# Mutants of a minibinder against a DUF1795 domain-containing protein

The target was a DUF1795 domain-containing protein from Verrucomicrobiota.

Target sequence: MKTNLLRRSTPAFFFALLVGGFGFALSSTAQPPPPGNEVAASLAGATVVDYKKLLPLLPEPPSDWKAEEAEGATEEMGDAQLSSVHRDFQKGEGDAAPTTSISILDSAANPEYVESTQAAWAFTETTSDGYTKPVTVEGMPGFETFENEGKHGTLWLLVAKRYFLQIETTGQDASELQTWLKKIDLKKLAEIK

Starting binder sequence: SRYYWILKILFDPLSPVYALRKKVGDDEEVEKEFEINNSFTKKWAEAAGDEELLEILDFMKKN

The predicted pose of the binder on its target:
Amino acid sequence: MKTNLLRRSTPAFFFALLVGGFGFALSSTAQPPPPGNEVAASLAGATVVDYKKLLPLLPEPPSDWKAEEAEGATEEMGDAQLSSVHRDFQKGEGDAAPTTSISILDSAANPEYVESTQAAWAFTETTSDGYTKPVTVEGMPGFETFENEGKHGTLWLLVAKRYFLQIETTGQDASELQTWLKKIDLKKLAEIK
Amino acid sequence: SRYYWILKILFDPLSPVYALRKKVGDDEEVEKEFEINNSFTKKWAEAAGDEELLEILDFMKKN
């Protein structure tokens, strides 16, 4: 039981976040708005874009990198809709080669999920093992984590209040999260409808 | 497998919410945020038939 749970959830990143320690004090001012007509309106969903509109935002590999073909899907499950795209990158070969993964998720049909996910991003913590912190990029809210062991980084960014952009890195310094982010045209993403 | 990346993208942000929930204990707003994220991820894991992820989501809810 215990071993199988950890194998499914992506390796050290998930485990480090669970034990890395989050402080709630920094997120206490990020409370959702009071209930009322505004909350009901903000929970109304919109149609997600087709994943094919998101595919062009995934960058081509840098000159010393290789990438898998970009993948995407638009899925409906009951009352939920999601569109997603993803691409994996690797520098060189072998088990220790640096990797990057880039994903974009359109959650416009699920505004309650968007609001609750973003609300948790107000936390900052630094330990001997790494850090977790909120970030702001071009006025957009985000969340960054880094584990020193394995040089494992993750960056989340909420674009246009609907698109979750994720960058995940292994074997790279934390600064490479921003280097990868700069390869993505965030203005173009924000304009897709 | 066609759901693989959706499930991964949904599950990864659940970790910060779960960690916050563990740190603050019985906080009504944090519990609400966790339930929204966990329930949403579970809906997609059920549709995918991902029993391993369902066990993980259940463990997080109970612990």

Every verdict on binding came from a modelled interface, so structures and outcomes alike were computed, not measured.

## p.Pro16Leu

The p.Pro16Leu mutant scored above the starting design and became the running best. In the binder's first helix, proline had contacted target Phe22 and Phe143. Leucine kept only Phe143, while the binder resettled and its Leu20 reached target Ala120. Leucine, which restores a backbone hydrogen-bond donor, may have suited the helix better.

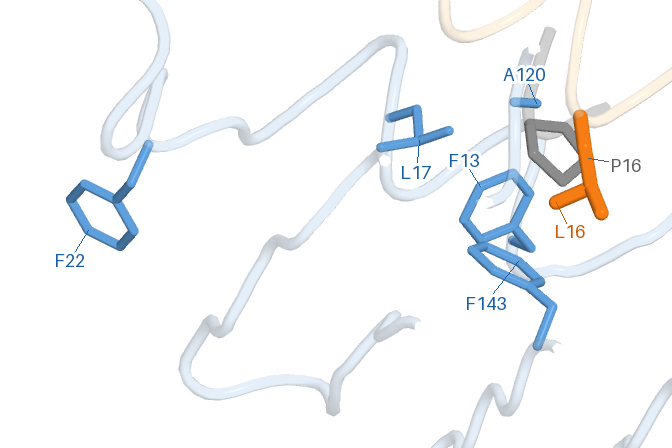
The p.Pro16Leu site, with the old side chain gray, the new one orange, and target residues including Phe22, Ala120 and Phe143 blue. Here and below, any dashes link polar atoms that lie close in one sampled model; some don't hold up in repeat predictions, and the text doesn't count them.

## p.Lys43Arg

In the second helix, p.Lys43Arg left predicted binding essentially unchanged and was not kept. Arginine preserved the salt bridge to target Asp79 and exchanged packing against target Met77 for a hydrogen bond to its backbone. Either positive side chain apparently served.

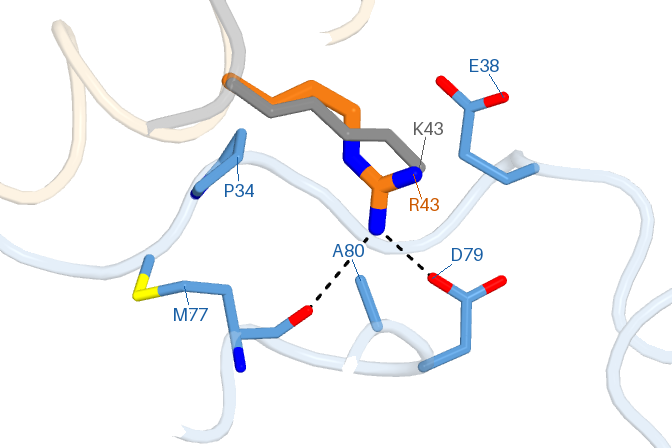
The p.Lys43Arg site near target Met77 and Asp79, with the old binder laid onto the new pose.

## p.Ser15Lys

The p.Ser15Lys mutation was predicted to strengthen binding and was carried forward. Serine, in the first helix, had made no consistent target contact, and lysine only grazed target Thr10 and Phe15. Binder Leu16 also replaced Pro13 against target Trp156. These small changes did not clearly explain the gain.

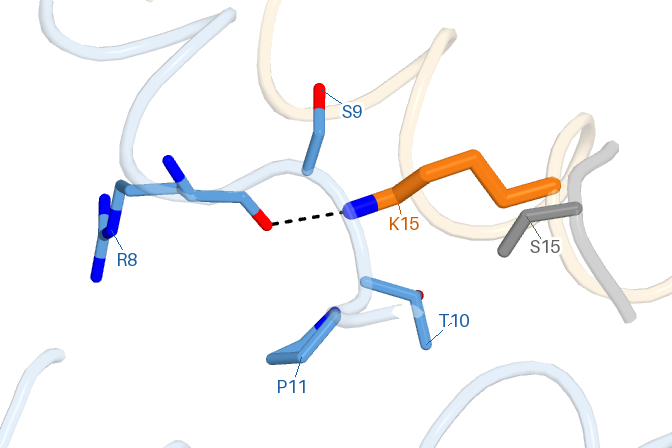
The p.Ser15Lys site beside target Arg8, Ser9, Thr10 and Pro11.

## p.Ile6Gln

The p.Ile6Gln mutant ranked lower than the running best and was dropped. Glutamine retained this first-helix position's contacts with target Glu75 and Leu82 and added a hydrogen bond to target Ser84. That bond perhaps failed to repay the cost of placing a polar amide beside nonpolar Leu82.

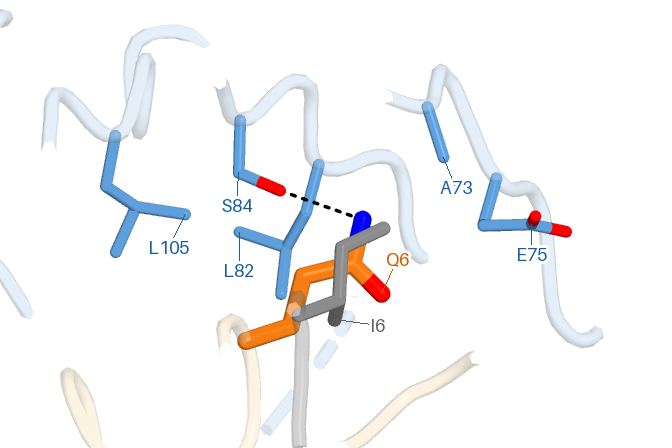
Target Glu75, Leu82 and Ser84 around p.Ile6Gln.

## p.Glu52Leu

In the third helix, p.Glu52Leu was predicted to weaken binding and was discarded. Glutamate had brushed target Leu6, whereas leucine found no lasting partner. The binder moved, separating its Leu16 from target Trp156 and its Leu20 from target Phe123, so the penalty may have been indirect.

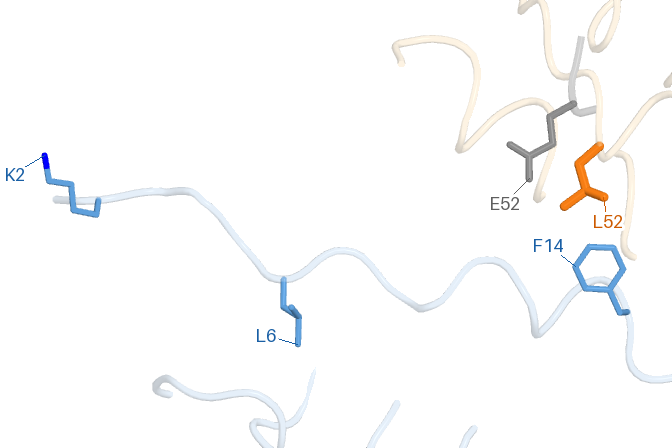
The p.Glu52Leu site with target Lys2, Leu6 and Phe14.

## p.Val24His

By the model, p.Val24His made the design less likely to bind, and valine stayed. This first-helix position had lacked a regular target partner, and histidine only skimmed target Phe123. Binder Leu16 lost target Trp156 as the complex rearranged, a possible cause, though the local contacts explained little.

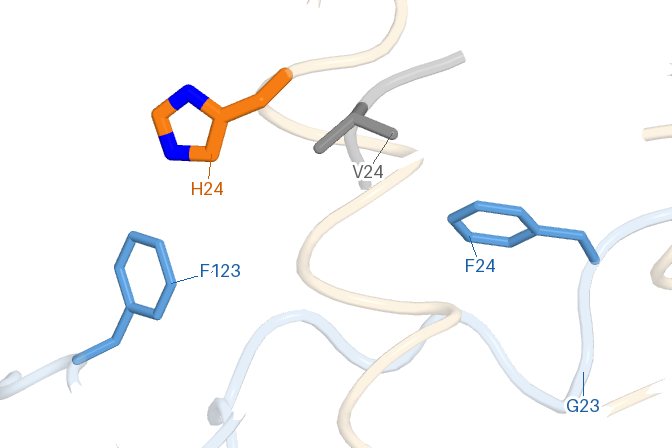
Target Gly23, Phe24 and Phe123 around p.Val24His.

## p.Pro13Leu

The p.Pro13Leu mutant scored far above the running best and replaced it. Proline had contacted only target Thr117, whereas leucine also reached target Tyr113, Trp121, Trp156 and Phe164. Binder Ile9 and Asp12 gained contact with Trp156 too. Filling this aromatic pocket probably drove the gain, perhaps helped by removing a proline from the first helix.

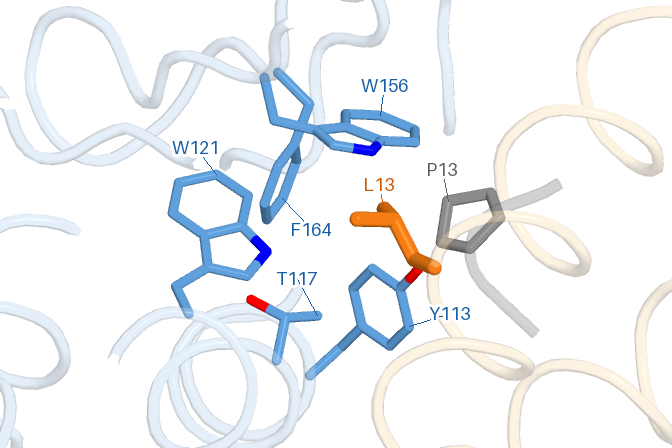
The p.Pro13Leu site among target Tyr113, Thr117, Trp121, Trp156 and Phe164.

## p.Phe40Tyr

With p.Phe40Tyr, the design scored roughly level with the new running best, which was retained. Both rings lay against target Leu82, Asn110 and Tyr113 from the second helix, suggesting that the added hydroxyl contributed little.

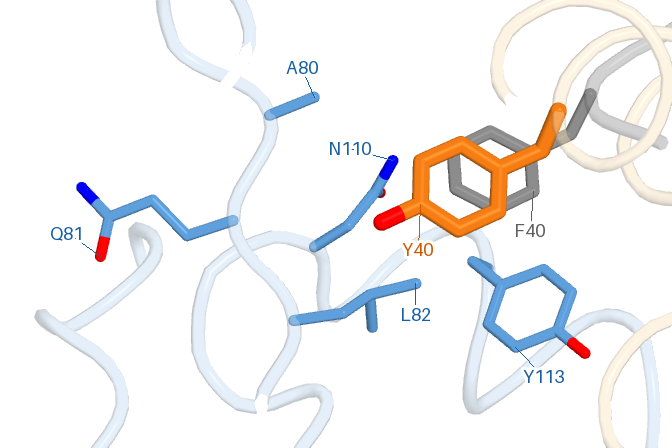
Target Leu82, Asn110 and Tyr113 around p.Phe40Tyr.

## p.Leu13Val

Predicted binding weakened with p.Leu13Val, so leucine was kept. Valine still met target Thr117 and Trp156 but lost Tyr113, Trp121 and Phe164. The shorter side chain seemed unable to fill the pocket, implying that leucine offered more than the mere absence of proline.

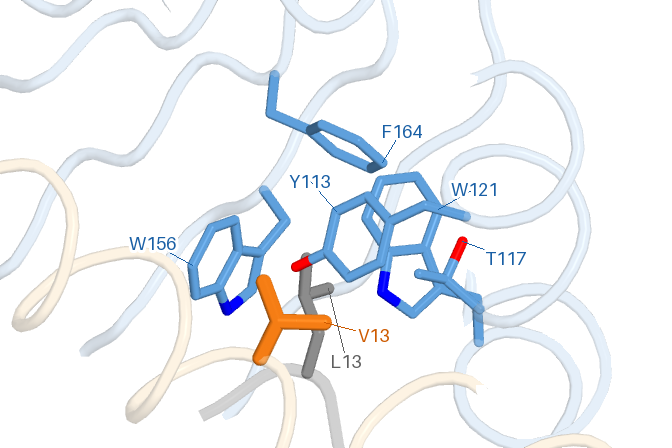
The p.Leu13Val site among target Tyr113, Thr117, Trp121, Trp156 and Phe164.

## p.Ala19Phe

The p.Ala19Phe mutation made no appreciable difference to the ranking and was set aside. In the first helix, alanine had touched target Phe24, while phenylalanine met target Phe123 instead. The added bulk appeared simply to trade one nonpolar contact for another.

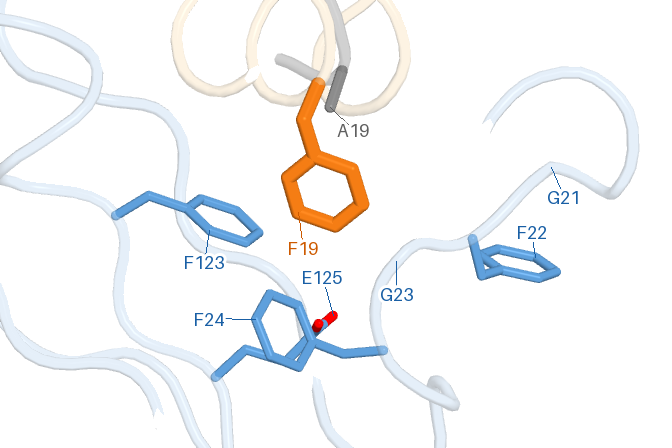
The p.Ala19Phe site near target Phe24 and Phe123.

## p.Lys8Leu

The p.Lys8Leu mutant ranked alongside the running best without displacing it. Lysine, in the first helix, had rested against target Phe14 and formed a salt bridge with target Glu168. Leucine contacted target Leu5 instead. Either the salt bridge was worth little or the new packing compensated.

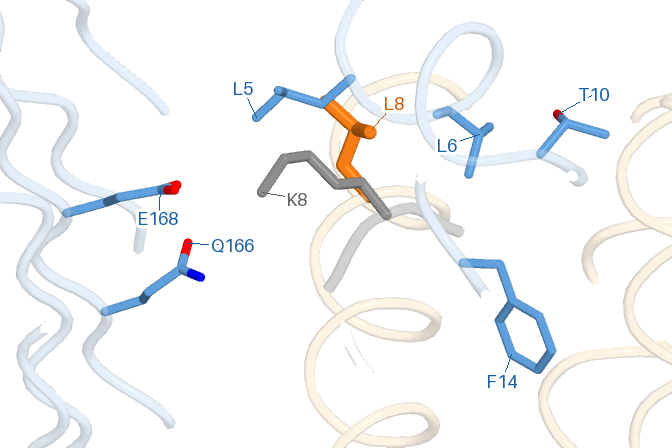
Target Leu5, Phe14 and Glu168 around p.Lys8Leu.

## p.Tyr3Phe

Early in the first helix, p.Tyr3Phe was about neutral for predicted binding and was not adopted. Both rings contacted target Glu75, so the tyrosine hydroxyl seemed dispensable.

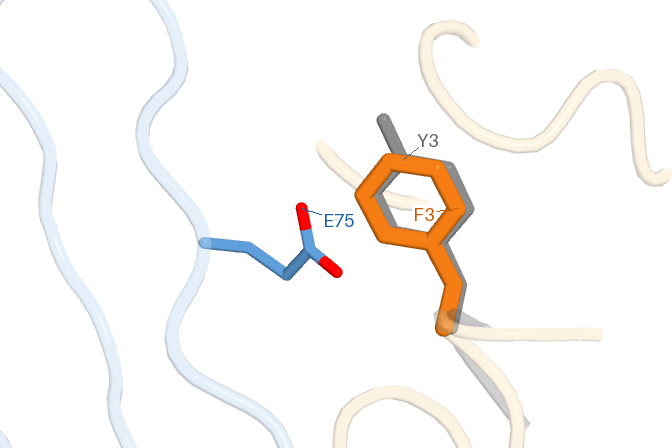
The p.Tyr3Phe site beside target Glu75.

## p.Phe40Arg

The p.Phe40Arg mutant scored below the running best and was rejected. Arginine kept target Tyr113 but lost Leu82 and Asn110, and binder Leu10 also parted from Tyr113. A flexible, charged side chain probably covered this largely nonpolar patch less well than phenylalanine or tyrosine.

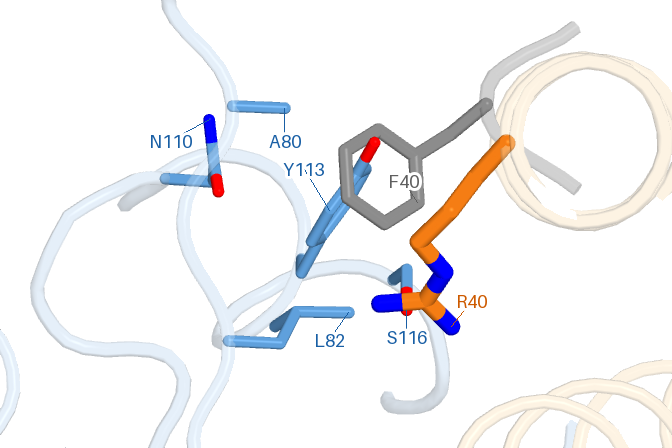
The p.Phe40Arg site with target Leu82, Asn110 and Tyr113.

## p.Ile36Met

By the model, p.Ile36Met left the design about as likely to bind, and isoleucine remained. Both side chains reached target Glu112 and Ser116 from the second helix, so methionine's extra length and flexibility apparently added nothing.

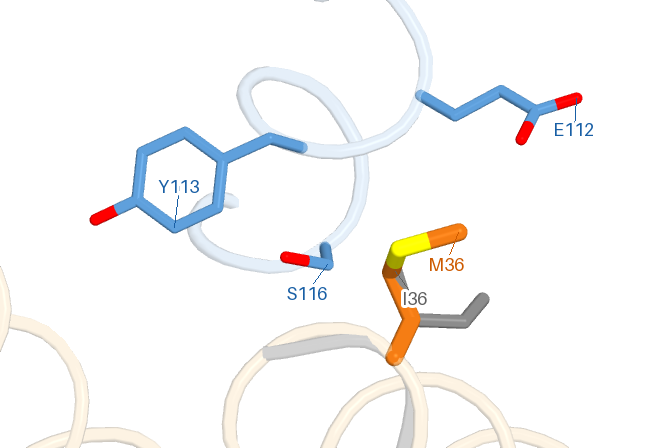
Target Glu112, Tyr113 and Ser116 around p.Ile36Met.

## p.Glu33Arg

The charge reversal p.Glu33Arg scored on a par with the running best and was not retained. Arginine kept this second-helix position's contact with target Ser116 and added Ala119. Binder Asn37 gained a hydrogen bond to target Thr117, while binder Leu13 lost target Trp121. Gains and losses may have cancelled.

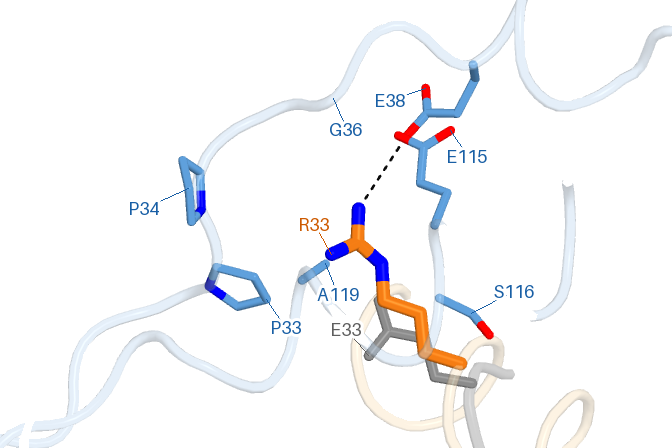
The p.Glu33Arg site near target Glu115, Ser116 and Ala119.

## p.Ile9Trp

With p.Ile9Trp, the design ranked lower, and the running best stood. Isoleucine, in the first helix, had contacted target Ser103, Leu105 and Trp156. Tryptophan lost Ser103 but added target Tyr113, Phe164 and Gln166. The binder moved and its Leu13 lost target Trp121, suggesting that the large ring crowded an already occupied pocket.

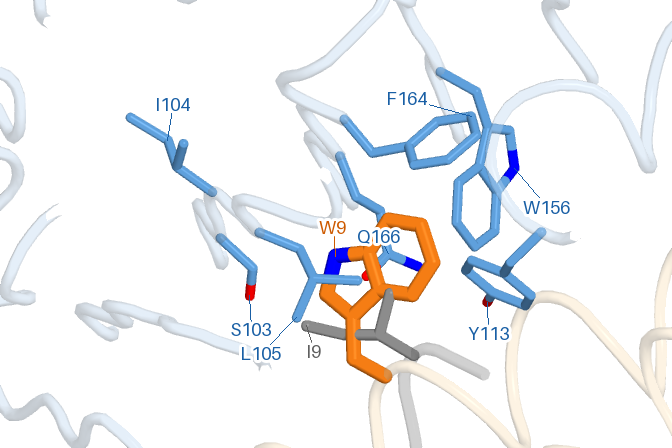
Target Leu105, Tyr113, Trp156, Phe164 and Gln166 around p.Ile9Trp.

## p.Lys15Leu

Predicted binding held about steady with p.Lys15Leu, which was not carried forward. In the running best, lysine now lay along target Phe14, Leu17 and Leu18, and leucine kept Phe14 and Leu17. Lysine's earlier advantage over serine may therefore have reflected its hydrocarbon length or helical preference more than its charge.

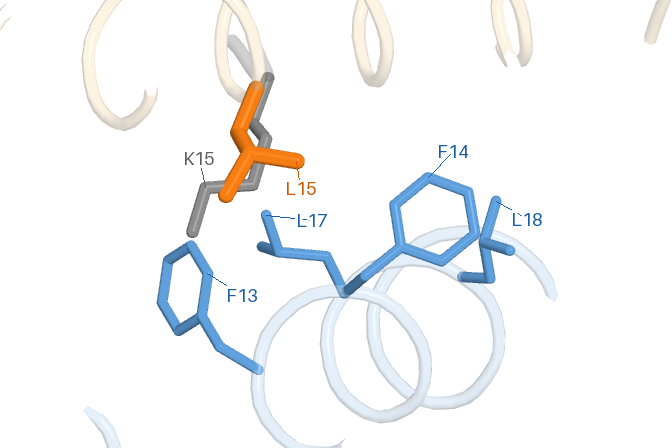
The p.Lys15Leu site beside target Phe13, Phe14, Leu17 and Leu18.

## p.Pro13Leu/p.Ser15Lys/p.Pro16Leu

The best design overall carried p.Pro13Leu/p.Ser15Lys/p.Pro16Leu. It ranked far higher than the starting design, and its interface was predicted with confidence.

Final binder sequence: SRYYWILKILFDLLKLVYALRKKVGDDEEVEKEFEINNSFTKKWAEAAGDEELLEILDFMKKN

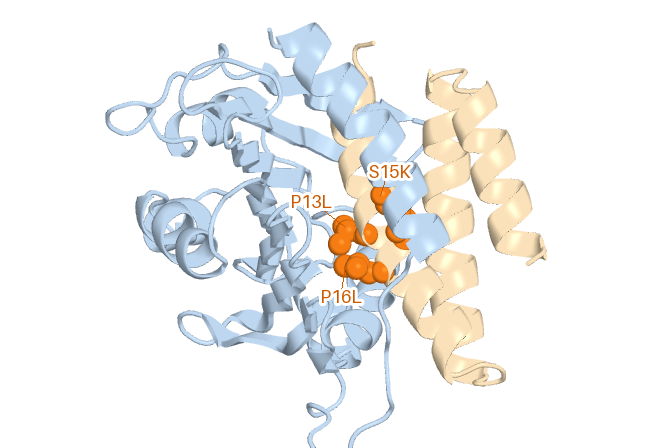
The final complex, with the target pale blue, the binder pale orange, and the side chains of p.Pro13Leu/p.Ser15Lys/p.Pro16Leu as orange spheres.

The predictions favored a first helix presenting medium-sized aliphatic side chains to the surface around target Trp156. Binder Leu13 stood out, reaching more of the aromatic pocket than proline or valine, with binder Ile6, Ile9 and Leu16 alongside it. Position 15 accepted lysine or leucine. On the second helix, position 40 favored an aromatic ring against target Leu82 and Tyr113. Binder Trp44 lay broadly across the region of target Met77, and binder Asp12 and Asn37 hydrogen-bonded to target Gln166 and Ser116 respectively, although these binder positions were not varied.

The model disfavored proline at binder positions 13 and 16, serine at 15, glutamine at 6, tryptophan at 9 and arginine at 40, as well as, for less clear reasons, histidine at 24 and leucine at 52. It tolerated the mutations tried at 3, 8, 19, 33, 36 and 43. Overall, the predictions favored nonpolar side chains sized to their sites over extra bulk or additional hydrogen bonds.